# Designing a minibinder against a tail assembly chaperone protein

The target is a tail assembly chaperone protein, or possibly one domain of it.

Target sequence: MKKTYAVKPKTEIELQFEDGKSINITFGAAAIQHLITDFDGGLSEALESEYTELCARIIYSGSVEHEPEMSFDKAKQIVSNLDLETLTSIIEDFTDSLGKEKKAEIKELQKKSMMEFVTKKSI

Starting binder sequence: SRLKRELEEIVKKYYEKILEFLDKRGLEYYVRAQMLFEKDEKGNDILLVYFRIEVGDFTYEFNLRMIEPTPEEFERKMRRFYRILVKKIKAQ

This is the structural model for those sequences.
Amino acid sequence: MKKTYAVKPKTEIELQFEDGKSINITFGAAAIQHLITDFDGGLSEALESEYTELCARIIYSGSVEHEPEMSFDKAKQIVSNLDLETLTSIIEDFTDSLGKEKKAEIKELQKKSMMEFVTKKSI
Amino acid sequence: SRLKRELEEIVKKYYEKILEFLDKRGLEYYVRAQMLFEKDEKGNDILLVYFRIEVGDFTYEFNLRMIEPTPEEFERKMRRFYRILVKKIKAQ
């Protein structure tokens, strides 16, 4: 019996700051492992956290591969300066990296934290 | 909380005003609105709001961050956003 597994590229994000410095973030196995080991409750607790807390954990855990000296306090400082569009984009990129089924589950959980309206009208 | 609900109603109000404006002009569009209301580490209320409006090739984005918002202060900011948006769409 042959098993086939789809392999997709890791998600890469760059956060550029006004001073010209950048922080690189990769959402792969290393980021997930760090999030699980460095935070009580792992991924499940992170996904149930406040929206900005989740984003800070994601940035922290996704950046340690590139920035070994990154701290959670620094990640929280970064998040405190982000607009909502950017916060949402980062979280969506992370949840996309987890696969379709997990993405759908997370979207339902996030509806409790964030109000959203969308309308598209074609004539 | 009562404050959160009042802020949500303001977002809904302006979302509906935008749709009504666009519908009256027979325009095709995409409109997205998001609101987040959370406590920071010090216990302050933080409001984040995002609107995206697309009409043809025209795109308008609005981001707002408020610390310890009041409904009156938020309404004032949303009214200014709406006025600017309407002016820009009419200029198209």

All structures and binding effects described here are computed, not measured.

## Round 1: Y30E and E61R

Problem: What do Y30E and E61R, both in binder strands, do to the starting design?

Solution: Predicted binding is improved, and both edits enter the running best. Binder E61 sat near the like-charged target E85, whereas R61 forms a salt bridge with it. E30 keeps the tyrosine's contact with target K120 but loses V118. Turning repulsion into attraction plausibly helps, though neither edit is tested alone.

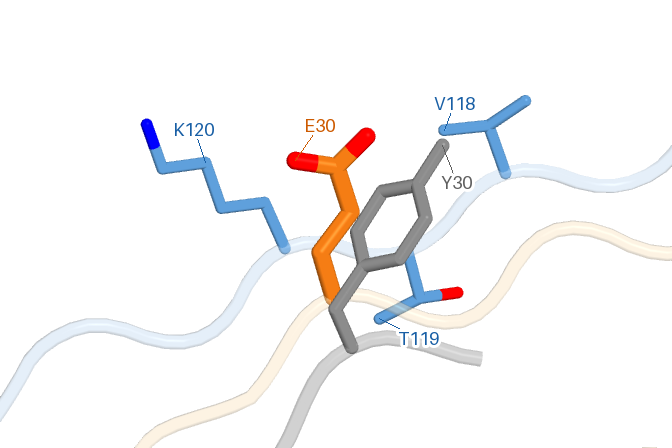
Y30E beside target V118, T119 and K120, with the old side chain gray, the new one orange and target residues blue. These views use one predicted model apiece and draw its polar contacts as dashes; some don't hold up in repeat predictions, and the text doesn't count them.

## Round 2: Y15F, L48Y and N63F

Problem: How does the running best respond to Y15F, L48Y and N63F?

Solution: Predicted binding is greatly reduced, and the complex cannot be modelled reliably. Binder Y15, in the first helix, hydrogen-bonded to target V118 and T119, and N63 to target E85. Phenylalanine side chains cannot make those bonds. Tyrosine might also crowd target L84, where L48 rested.

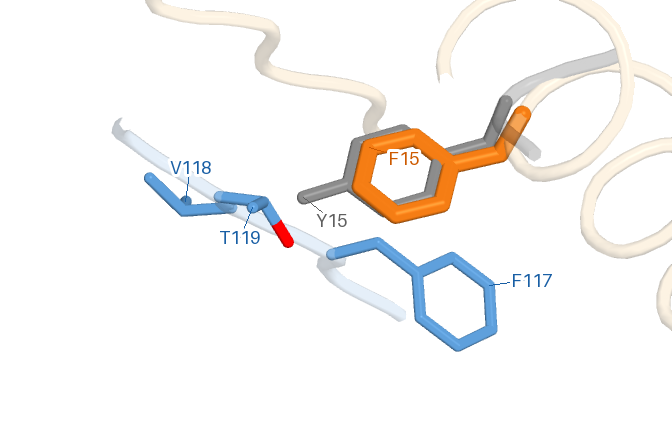
Y15F with target F117, V118 and T119.

## Round 3: K4R and N63F

Problem: What if N63F comes with K4R instead?

Solution: This pair is predicted to be very harmful, again leaving the binder's placement uncertain. Binder K4 only grazed target K112, while N63 lay against target D83 and bonded to E85. Putting a greasy ring into that acidic patch is the likelier cause.

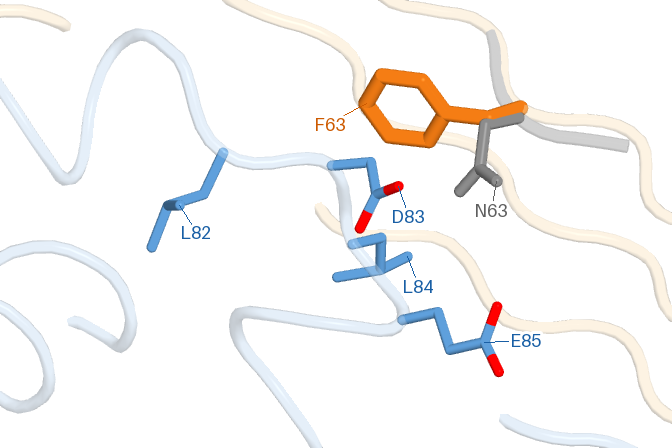
N63F with target L82, D83, L84 and E85.

## Round 4: V11L, M35Y and F37G

Problem: What follows from V11L in the binder's first helix, with M35Y and F37G in its first strand?

Solution: Predicted binding is weaker. L11 shifts from target M115 to F117, while Y35 preserves both the backbone pairing and the packing with M115. Binder F37 had no steady target contact, but flexible glycine may loosen the strand.

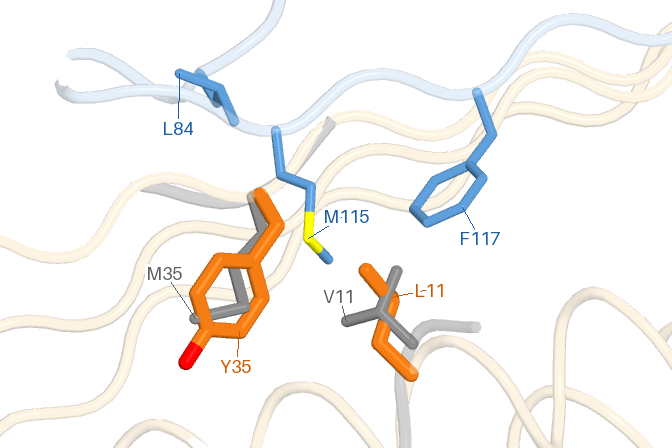
M35Y and V11L with target L84, M115 and F117.

## Round 5: D23N and Y50H

Problem: Do D23N and Y50H change anything?

Solution: Predicted binding is essentially unchanged, and the running best stays. Binder N23 gives up the salt bridge to target K121. H50 still lies against target L84 and E85 but loses tyrosine's hydrogen bond to E85. Both links appear dispensable.

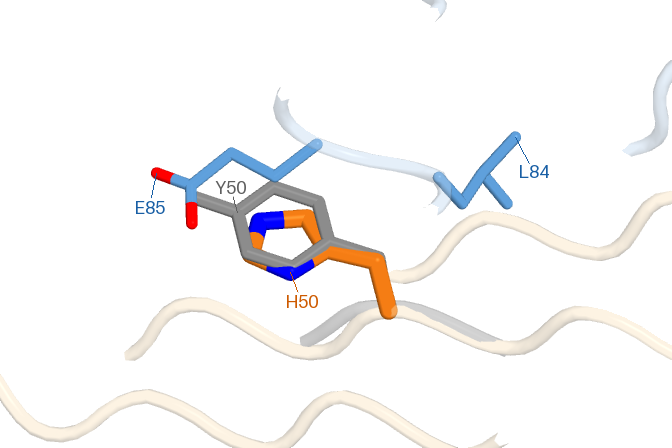
Y50H with target L84 and E85.

## Round 6: E8D, Y29W and L36M

Problem: How do E8D, Y29W and L36M fare together?

Solution: They are computed to be strongly unfavorable. Binder D8 still meets target M115, and W29 adds contact with K120. M36 keeps target Y51 and L84 but trades M114 for T52, while binder V11 loses M115. Disturbed hydrophobic packing is one possible explanation.

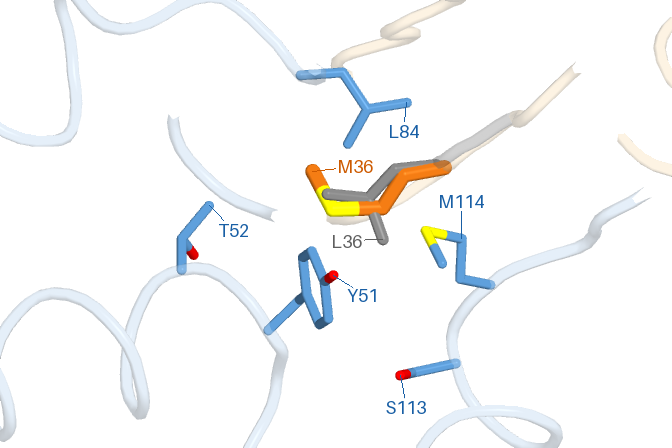
L36M with target Y51, T52, L84, S113 and M114.

## Round 7: Y29S and E38H

Problem: What happens with Y29S and E38H in the binder's first strand?

Solution: The pair is predicted to be neutral and is not kept. S29 loses the ring's packing but retains its backbone bond to target K121. H38 gives up hydrogen bonds to target Y51 and T52, yet still touches T52 and escapes the repulsion from E50. These effects may cancel.

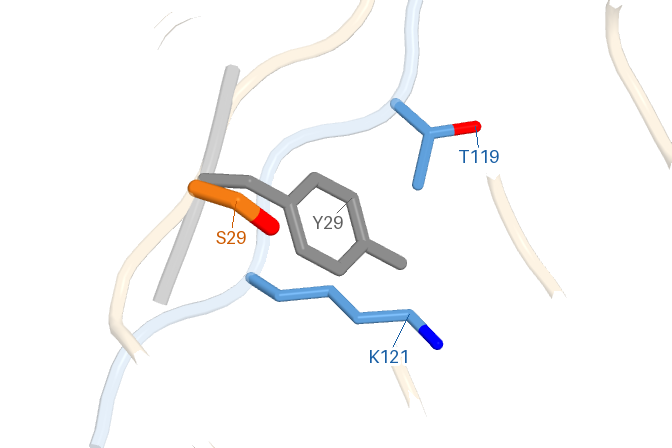
Y29S with target T119 and K121.

## Round 8: Q34M and L36I

Problem: Where do Q34M and L36I, in the same strand, take the design?

Solution: Predicted binding is much weaker. Methionine cannot replace glutamine's hydrogen bonds to target T88 and E116, and binder R32 loses its salt bridge to target E92. I36 keeps leucine's partners, although its branching nearer the backbone may fit them less well.

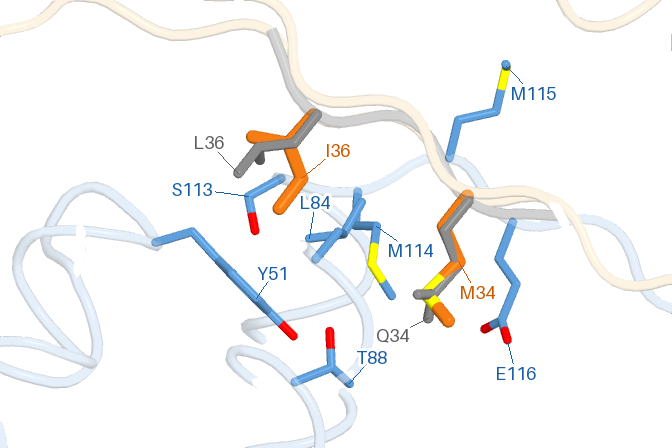
Q34M and L36I with target Y51, L84, T88, M114 and E116.

## Round 9: E28Q, M35Q and N63F

Problem: What is the effect of E28Q, M35Q and N63F?

Solution: They are predicted to be highly deleterious, and no trustworthy binding arrangement emerges. Binder E28 lay against target S122 and I123, and M35 against M115. N63F is common to every collapse of this kind, which casts suspicion on it without isolating it.

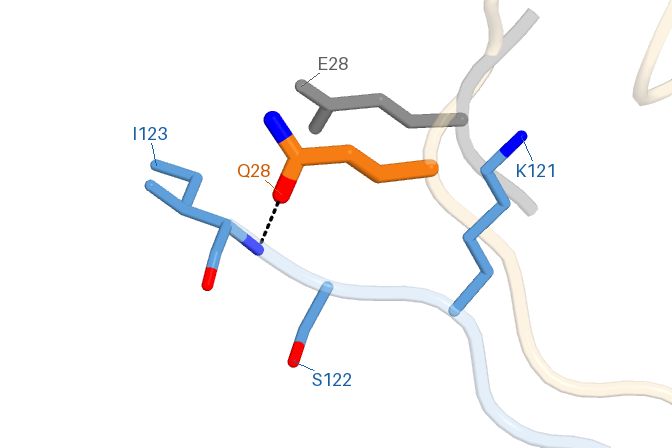
E28Q with target K121, S122 and I123.

## Round 10: K12F and E30K

Problem: What comes of K12F in the binder's helix and E30K in its strand?

Solution: Predicted binding holds about steady, so neither is adopted. F12 touches target F117 as lysine did, and K30 touches target K120 as glutamate did. The charge at binder position 30 seems to matter little.

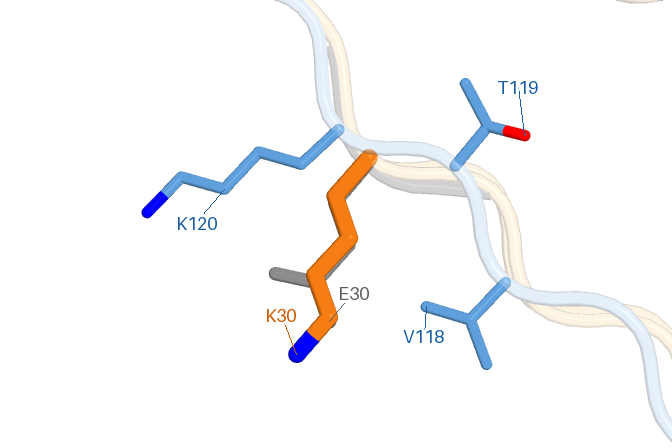
E30K with target V118, T119 and K120.

## Round 11: E28K and R32Y

Problem: How does the design take E28K and R32Y?

Solution: The edits are predicted to be harmless but bring no gain. In the binder's loop, K28 loses a hydrogen bond to target I123. Y32 gives up salt bridges to target E92 and E116, but hydrogen-bonds to E116, still covers V118 and removes a like charge near K107, perhaps balancing the loss.

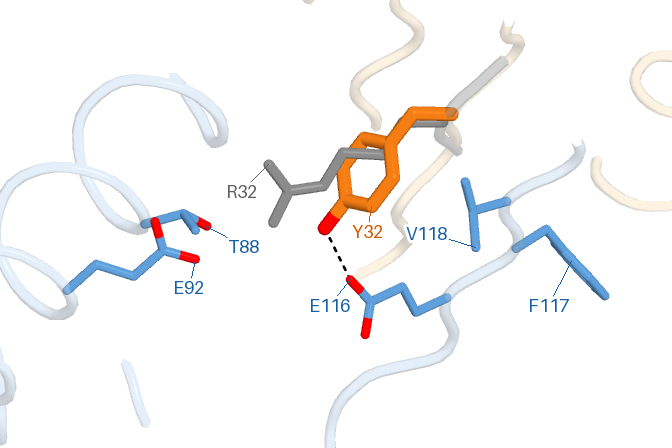
R32Y with target E92, E116 and V118.

## Round 12: E8I and L36I

Problem: What if L36I is paired with E8I?

Solution: Predicted binding is sharply reduced. Binder I8 still meets target M115, and I36 still meets Y51, L84 and M114, so their contacts do not explain the drop. Binder V11 does move off M115. Every design replacing L36 fares badly, hinting that leucine's shape matters.

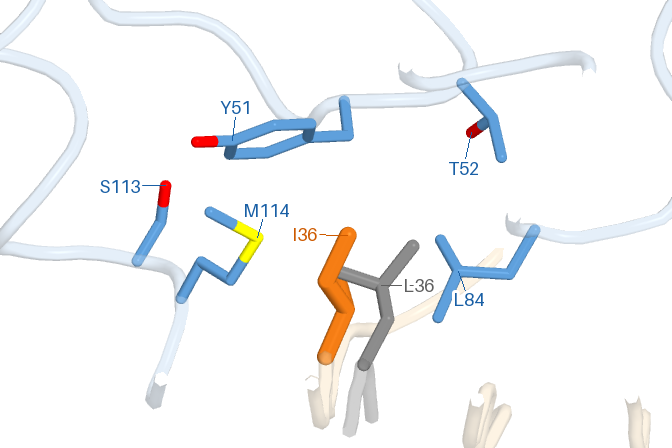
L36I with target Y51, L84 and M114.

## Round 13: R32I, Q34R and Y50H

Problem: What do the strand edits R32I, Q34R and Y50H do together?

Solution: They are predicted to be beneficial, and all join the running best. Binder R34 takes over the salt bridges to target E92 and E116 while keeping glutamine's packing against L84, T88 and M114. I32 offers target V118 a hydrophobic partner, with no positive charge near K107. Y50H appeared earlier in a neutral pair, so relocating the arginine is the likelier source of the gain.

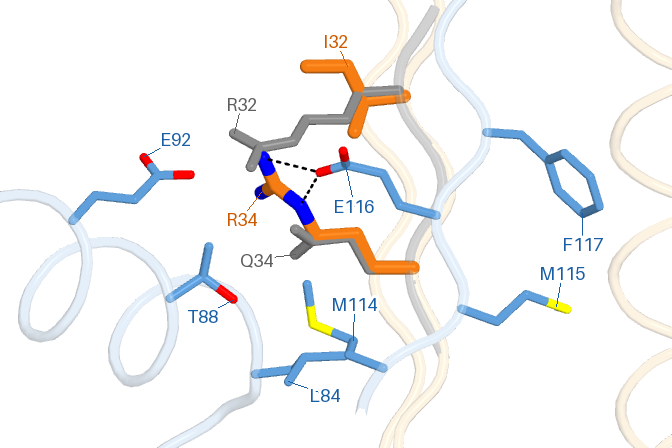
Q34R and R32I with target L84, T88, E92, M114 and E116.

## Round 14: L27Y, E28Q and E41D

Problem: How does the new running best respond to the loop edits L27Y, E28Q and E41D?

Solution: Predicted binding is about the same, and they are set aside. Binder Y27, like leucine, only brushes target K121. Q28 loses the hydrogen bond to target I123, and D41 preserves the salt bridge to K76. These loops seem tolerant.

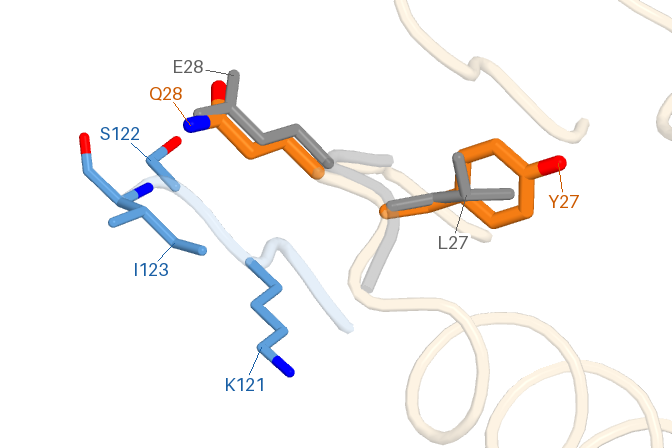
E28Q and L27Y with target K121, S122 and I123.

## Round 15: R34N and E38S

Problem: What results from R34N and E38S?

Solution: The pair is computed to be unfavorable. Short, uncharged binder N34 keeps a hydrogen bond to target E116 but loses the salt bridges and the contact with T88. S38 loses its bonds to target Y51 and T52. Either loss could contribute.

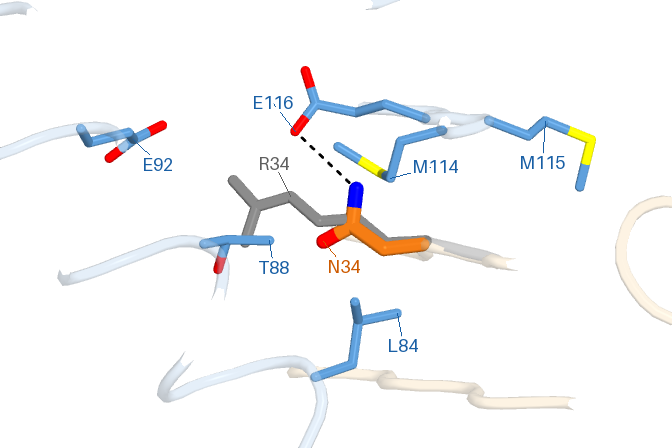
R34N with target L84, T88, E92, M114 and E116.

## Round 16: L27F, E38D and R65T

Problem: What about L27F, E38D and R65T?

Solution: Predicted binding is far weaker. Binder F27 stays peripheral. D38 keeps the bond to target T52 and the repulsion from E50, but no longer reaches Y51. T65, in the third strand, loses arginine's hydrogen bonds to the backbone of target S80 and L82. The shorter side chains probably fall short of their partners.

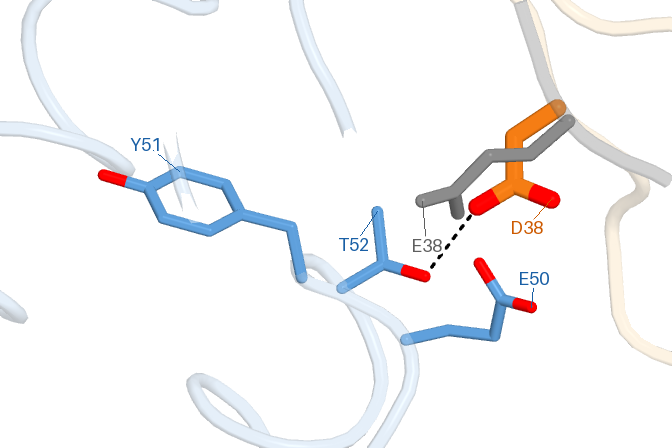
E38D with target E50, Y51 and T52.

## Round 17: E8A and K12S

Problem: What do E8A and K12S do in the binder's first helix?

Solution: They are predicted to be neutral and are not retained. A8 still touches target M115, and S12 still touches F117, suggesting that neither position needs a long, charged side chain.

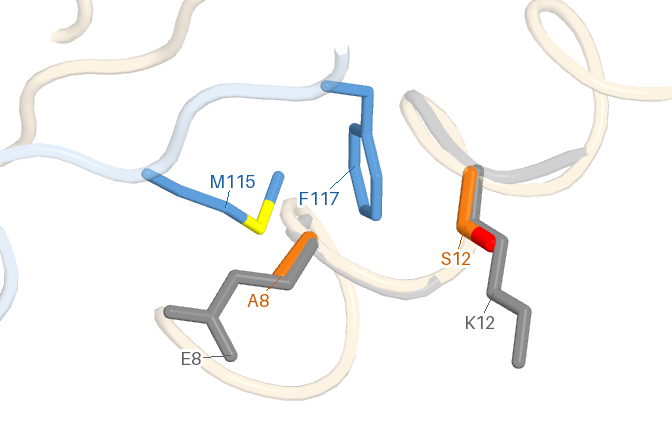
K12S and E8A with target M115 and F117.

## What this target wants from a binder

The best design comes from round 13 and carries Y30E, R32I, Q34R, Y50H and E61R. Its interface is modelled with confidence, and its predicted binding is much stronger than that of the starting design.

Final binder sequence: SRLKRELEEIVKKYYEKILEFLDKRGLEYEVIARMLFEKDEKGNDILLVHFRIEVGDFTYRFNLRMIEPTPEEFERKMRRFYRILVKKIKAQ

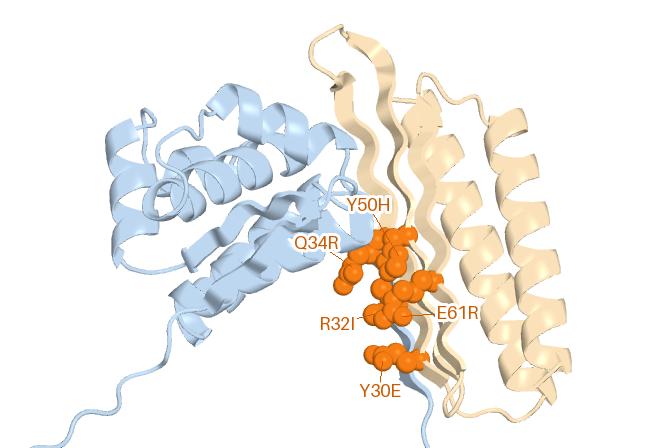
The final complex, with the target pale blue, the binder pale orange and side chains that differ from the start as orange spheres.

The predictions favor a binder strand that pairs, through the backbone of residues 29, 31, 33 and 35, with target M115 to K121, while helix residues V11, Y15 and L19 cover the same stretch. They favor arginine at binder positions 34 and 61, facing target E92, E116 and E85, and a hydrophobic side chain such as I32 over target V118. They also favor keeping binder L36 against target Y51, L84 and M114, the small polar N63 beside target D83 and E85, and the long R65 reaching the backbone of target S80 and L82.

Binder positions 12, 23, 28 and 30 appear more forgiving. The predictions argue against phenylalanine at 63, replacing L36, losing polar reach at 34 and shortening 38 or 65, though each of these lessons is inferred from edits made in combination.